Side-chain changes in a minibinder against a collagen-like protein

The target is a collagen-like protein from Bacillales.

Target sequence: MNYYNSHSNRGCNKCNSHTCSCKIKCEVPRVSIGPFRASESAGSTSTTTATCGLCEYGYIYNLTPQTVAIEADVLFDSNGIITPGITHTPGASQITVINPGDYEVTFSVSGTEPNQFGLFINGLPVAGTIYGSGAGTQQNNGQAIISIAANDVLTLRNHSSAAAVGLASVIGGTQANVNASIVIKMLNRNG

Starting binder sequence: SKKEMKKMLKKYIKNAHKMEQKAMKMLQKVPRSDGLMRKLLKEEMKMLQEVMKARQEQLEALQ

All structures and effects on binding described here are predicted by computation, and none has been measured.

(1) Mutating binder valine 51 to asparagine, in the second helix, is predicted to improve binding over the starting design. Valine only rests against target Thr67, whereas asparagine also forms a hydrogen bond with it, although binder Glu50 loses its own bond to that residue. An amide plausibly suits the threonine's polar groups better than a hydrocarbon does. This variant becomes the incumbent, the best design so far and the basis for further mutation.

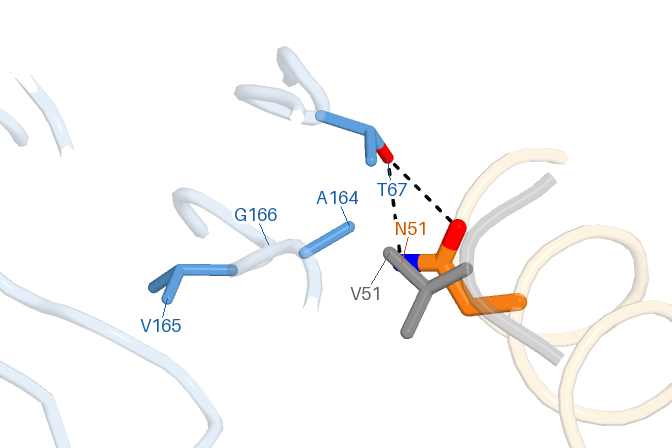
Binder valine 51 to asparagine beside target Thr67 and Ala164 to Gly166, with the old side chain gray, the new one orange and target residues blue. Dashes in these pictures mark polar contacts in a single prediction; only those that persist from model to model count as bonds in the text.

(2) With methionine 37 to isoleucine and glutamate 43 to methionine, both in the second helix, the binder is predicted to bind more tightly. Ile37 keeps the contacts with target Gln175 and Ala176 and adds Val170, while Met43 extends from target Pro65 to Thr64. Both appear to enlarge the nonpolar contact with target loops, but their contributions cannot be separated. Both pass into the incumbent.

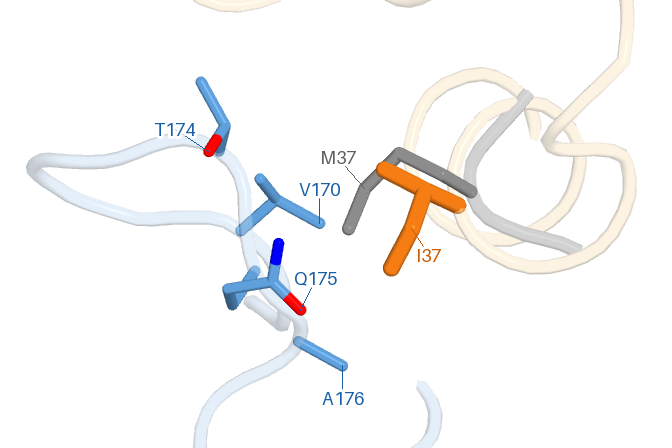
Binder methionine 37 to isoleucine, with target Val170, Thr174, Gln175 and Ala176.

(3) Predicted binding is reduced by methionine 26 to tyrosine, in the first helix, combined with glutamate 44 to phenylalanine, in the second. Met26 lies against target Gly173 and Thr174, but tyrosine only grazes this loop. Phe44 gains contact with target Thr112 and Ile171, yet cannot reproduce the glutamate's hydrogen bonds to the backbone of Ser169 and Val170. The added nonpolar surface may not repay those bonds, though either mutation could be responsible. The incumbent stands.

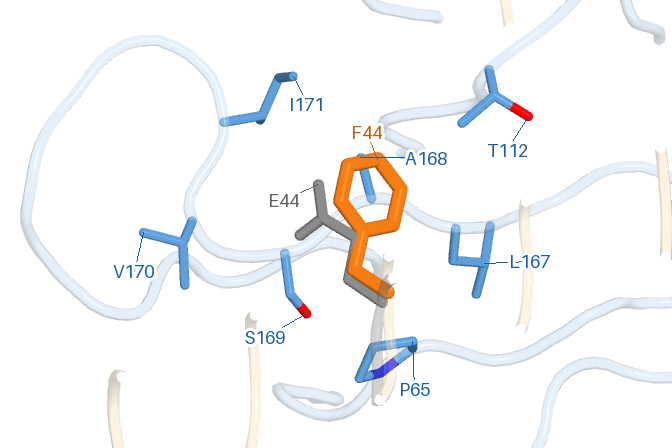
Binder glutamate 44 to phenylalanine, with target Pro65, Thr112 and Leu167 to Ile171.

(4) The variant carrying methionine 26 to glutamine and methionine 47 to glutamine is predicted to bind far more weakly, and is discarded. No reliable bound arrangement emerges, so only the old contacts offer guidance. Besides the loop contact of Met26, the incumbent has Met47 nestled among target Pro65, Gln66, Gly166, Leu167 and Ala168. A polar amide is probably a poor substitute in that largely nonpolar site, although the two mutations are not tested apart.

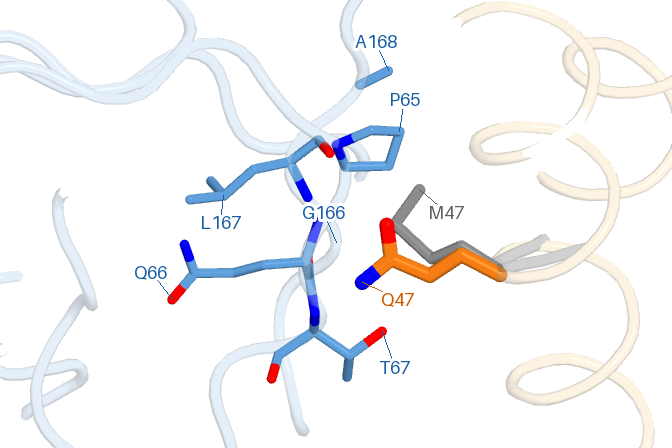
Binder methionine 47 to glutamine, laid onto the incumbent's pose, with target Pro65 to Thr67 and Gly166 to Ala168.

(5) Reverting isoleucine 37 to methionine and asparagine 51 to valine is predicted to diminish binding. Met37 touches the same target residues as isoleucine, whereas Val51 loses the hydrogen bond to target Thr67 and only brushes its surroundings. Binder Glu50 recovers its bond to Thr67, apparently without making up the difference. The result agrees with the preference for asparagine in the first variant, and the incumbent keeps Ile37 and Asn51.

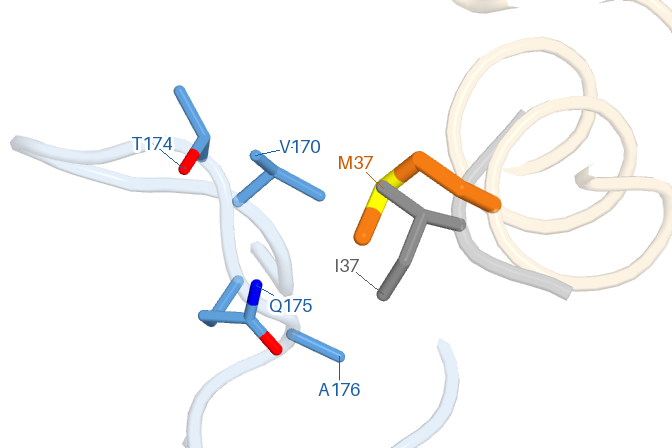
Binder isoleucine 37 to methionine, with target Val170, Thr174, Gln175 and Ala176.

(6) Arginine 55 to lysine, a single mutation late in the second helix, reduces predicted binding. Lysine preserves both the salt bridge with target Glu113 and the hydrogen bond to the backbone of Ala164, so the local contacts do not explain the loss. Farther away, binder Met43 leaves target Thr64 and binder Met19 meets target Ile171. Positive charge alone seems not to be what this position needs, and arginine stays.

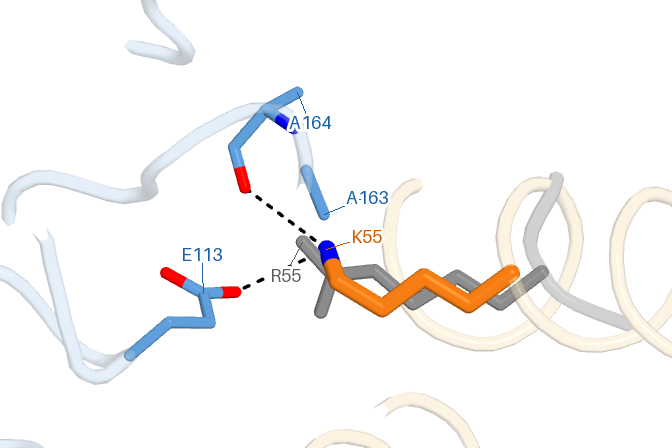
Binder arginine 55 to lysine, with target Glu113, Ala163 and Ala164.

(7) Combining tyrosine 12 to threonine with methionine 43 to glutamine gives a variant predicted to bind more weakly. From the first helix, Tyr12 spans target Glu113, Pro114 and Ala163, but the short threonine reaches only Glu113. Gln43 keeps target Pro65 and loses Thr64. Each mutation shrinks the interface, so either may contribute, and neither is retained.

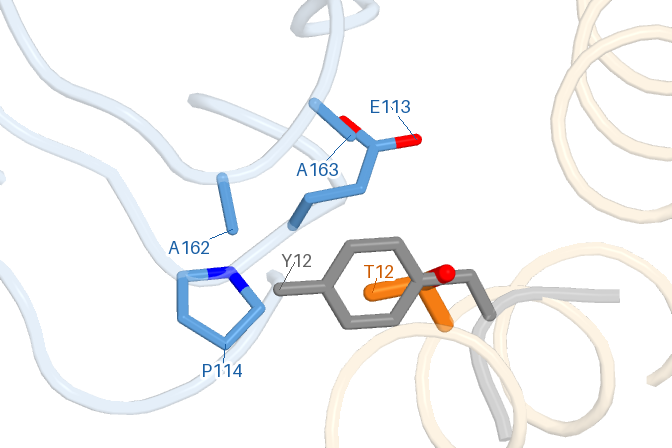
Binder tyrosine 12 to threonine, with target Glu113, Pro114, Ala162 and Ala163.

(8) Asparagine 51 to arginine, together with alanine 54 to methionine, is predicted to diminish binding sharply. The complex can no longer be modelled with confidence. In the incumbent, Asn51 bonds to target Thr67, while Ala54, a helical turn away, has no persistent partner. The long arginine may not fit where the compact amide sits, though a role for methionine cannot be excluded. The incumbent is unchanged.

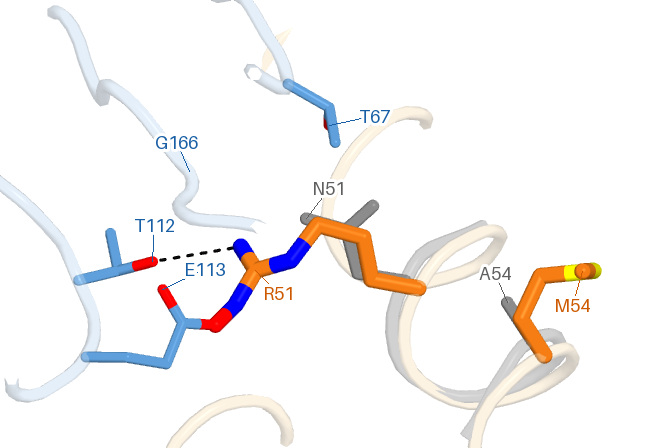
Binder asparagine 51 to arginine and alanine 54 to methionine, with target Thr67, Thr112, Glu113 and Gly166.

(9) Predicted binding is greatly reduced when asparagine 15 to alanine accompanies glutamate 44 to lysine, and the pair is dropped. Again the binder finds no dependable placement. Asn15, in the first helix, has no lasting target contact in the incumbent, so suspicion falls on position 44. A carboxylate can accept hydrogen bonds from the backbone NH groups of target Ser169 and Val170, which lysine's positively charged amine cannot do.

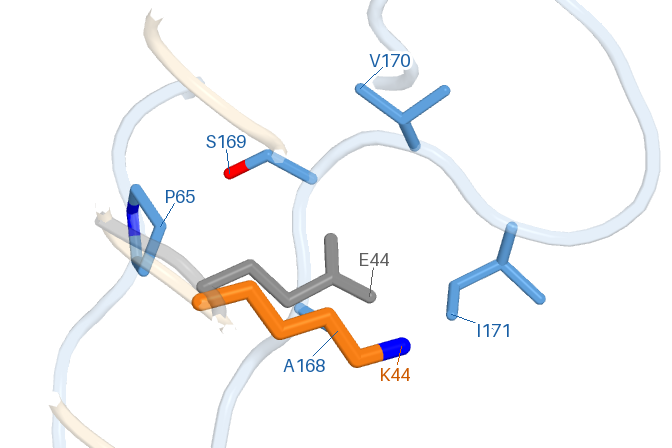
Binder glutamate 44 to lysine, laid onto the incumbent's pose, with target Pro65 and Ala168 to Ile171.

(10) A variant with isoleucine 37 to serine and asparagine 51 to threonine is predicted to bind much more weakly. Serine gives up target Val170, Gln175 and Ala176, leaving only a glancing contact with Thr174. Thr51 still touches target Thr67 but forms no hydrogen bond, despite its hydroxyl. Both side chains may be too short to do the work of their predecessors, and the incumbent stands.

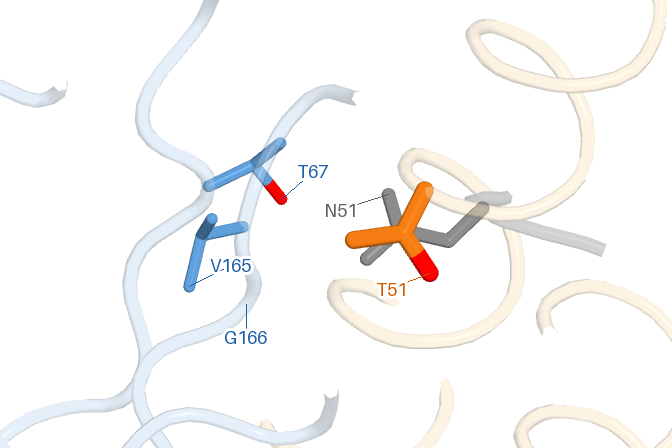
Binder asparagine 51 to threonine, with target Thr67, Val165 and Gly166.

(11) Leucine 48 to tyrosine and arginine 55 to tyrosine, both in the second helix, are together predicted to boost binding. Tyr48 reaches target Thr112, where leucine has no regular contact. Tyr55 exchanges the salt bridge with target Glu113 for a hydrogen bond, keeps the bond to the Ala164 backbone, and lies against Ala163 and Ala164. Binder Gln58 also gains a bond to the backbone of target Ala162. Broader contact from the rings may outweigh the lost charge pair, and both tyrosines join the incumbent.

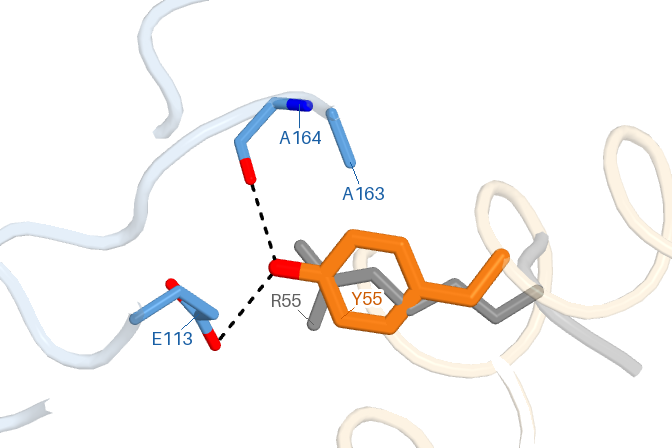
Binder arginine 55 to tyrosine, with target Glu113, Ala163 and Ala164.

(12) With tyrosine 48 to tryptophan and glutamate 50 to tryptophan, predicted binding is reduced. Trp48 still meets target Thr112, and Trp50 only skims Thr67, replacing a glutamate with no stable contact. Meanwhile the binder's first helix loses the Asn15 hydrogen bond to the Thr112 backbone, the Met19 contact with Thr112 and the Met26 contact with Thr174. The added bulk may displace that helix, and neither tryptophan is kept.

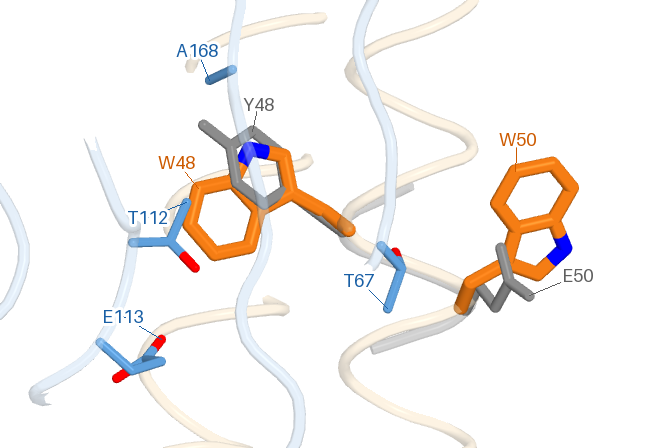
Binder tyrosine 48 to tryptophan and glutamate 50 to tryptophan, with target Thr67, Thr112, Glu113 and Ala168.

(13) The pairing of asparagine 15 to arginine with glutamate 50 to threonine is predicted to bind more tightly. Arg15 maintains the hydrogen bond to the backbone of target Thr112, and Thr50 settles against target Thr67, although binder Met19 and Met26 lose their contacts with Thr112 and Thr174, respectively. The compact threonine may fit beside the target strand better than glutamate or tryptophan, but the gain belongs to the pair. This variant becomes the incumbent.

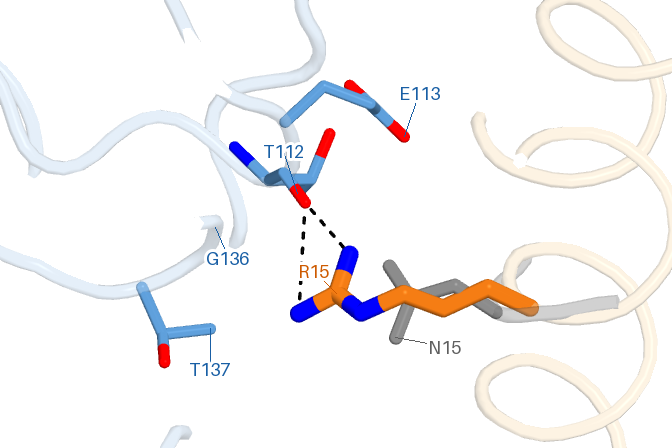
Binder asparagine 15 to arginine, with target Thr112, Glu113, Gly136 and Thr137.

(14) Lysine 6 to methionine with alanine 54 to phenylalanine leaves predicted binding essentially unchanged. Neither residue at position 6, early in the first helix, engages the target. Phe54 contacts target Thr67, Ala69 and Ala164, whereas alanine only brushes Ala164. The contacts do not explain why this extra surface brings no gain, and the incumbent remains.

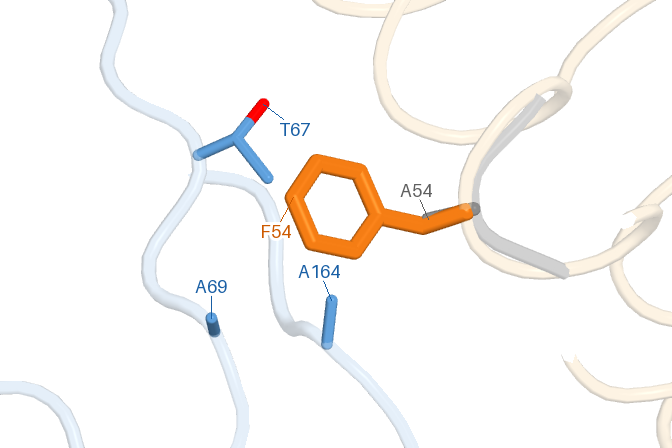
Binder alanine 54 to phenylalanine, with target Thr67, Ala69 and Ala164.

(15) Tyrosine 12 to phenylalanine, alongside tyrosine 48 to alanine, is predicted to diminish binding substantially. Phe12 preserves the contacts with target Glu113, Pro114 and Ala163, while Ala48 loses Thr112. Removal of the ring at position 48 is therefore the likelier cause, although the missing hydroxyl at position 12 may also matter. The incumbent keeps both tyrosines.

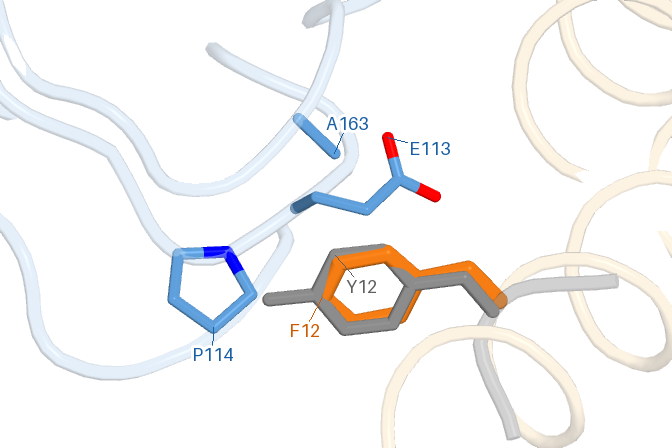
Binder tyrosine 12 to phenylalanine, with target Glu113, Pro114 and Ala163.

(16) Predicted binding is reduced by isoleucine 37 to proline with leucine 41 to phenylalanine, and neither is adopted. Proline loses the contacts with target Gln175 and Ala176 and, lacking a backbone NH, may also disturb the second helix. Phe41 touches target Val170 just as leucine does, so the larger ring offers no evident compensation.

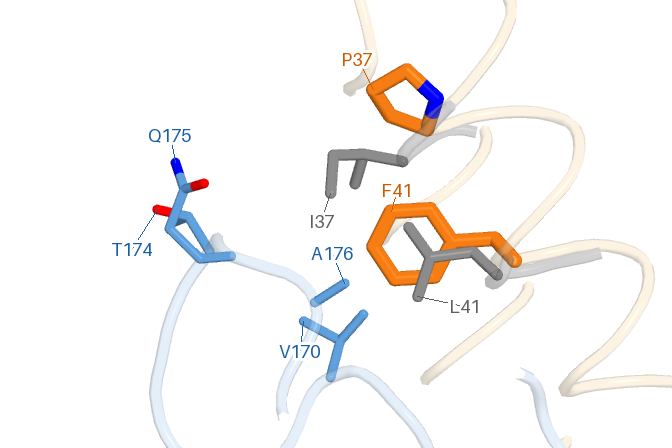
Binder isoleucine 37 to proline and leucine 41 to phenylalanine, with target Val170, Thr174, Gln175 and Ala176.

(17) For lysine 10 to arginine with alanine 54 to phenylalanine, predicted binding is about the same. Position 10, in the first helix, has no sustained target contact before or after, and Phe54 again reaches target Thr67, Ala69 and Ala164. Similar results with different partner mutations suggest that this ring is tolerated but adds little. The incumbent is retained.

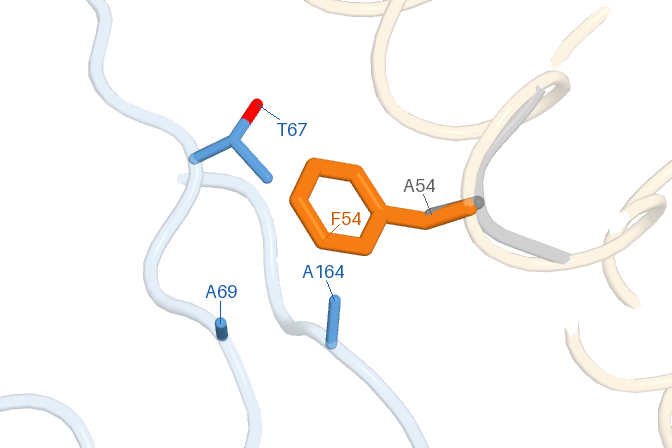
Binder alanine 54 to phenylalanine, shown against target Thr67, Ala69 and Ala164.

The best design overall is variant 13, which has a confidently modelled interface and is predicted to bind far more tightly than the starting design. It differs from the start at Arg15, Ile37, Met43, Tyr48, Thr50, Asn51 and Tyr55.

Final binder sequence: SKKEMKKMLKKYIKRAHKMEQKAMKMLQKVPRSDGLIRKLLKMEMKMYQTNMKAYQEQLEALQ

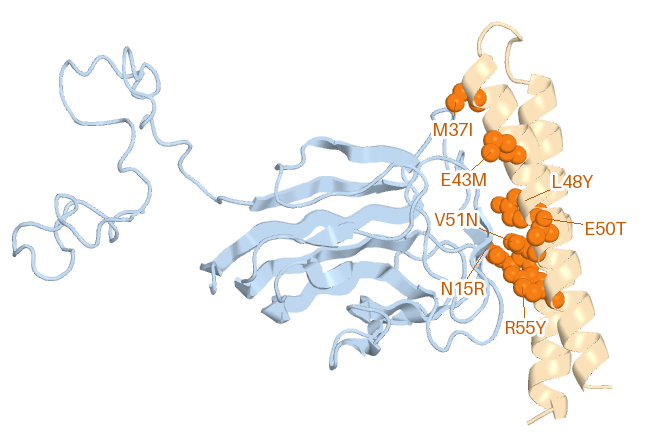
The whole final complex, with the target pale blue, the binder pale orange and side chains that differ from the start as orange spheres.

Against this target, the predictions favor a second helix that combines nonpolar contact with well-placed hydrogen bonds. Binder Met47 fills the site formed by target Pro65 to Thr67 and Gly166 to Ala168. Around it, sizeable nonpolar side chains suit positions 37, 40, 41 and 43, with Ile37 against target Gln175 and Ala176, Leu41 against Val170, and Leu40 and Met43 beside Thr64. The favored polar anchors are a carboxylate at binder position 44, for the backbone of target Ser169 and Val170, and asparagine at 51, for Thr67, with a compact threonine alongside at 50.

Aromatic rings are favored at binder positions 12, 48 and 55, where tyrosines cover target Thr112 to Pro114, Ala163 and Ala164. Binder Arg15 and Gln58 add hydrogen bonds to the backbone of target Thr112 and Ala162, respectively. Binder positions 6, 10 and 54 offer no predicted gain in the variants tried.

The predictions disfavor small side chains at binder positions 12, 37 and 48, proline at 37, glutamine at 43 or 47, phenylalanine or lysine at 44, valine, threonine or arginine at 51, lysine at 55, and paired tryptophans at 48 and 50. Only the preferences for asparagine over valine at 51 and arginine over lysine at 55 rest on single mutations, and the others are inferred from paired changes and modelled contacts.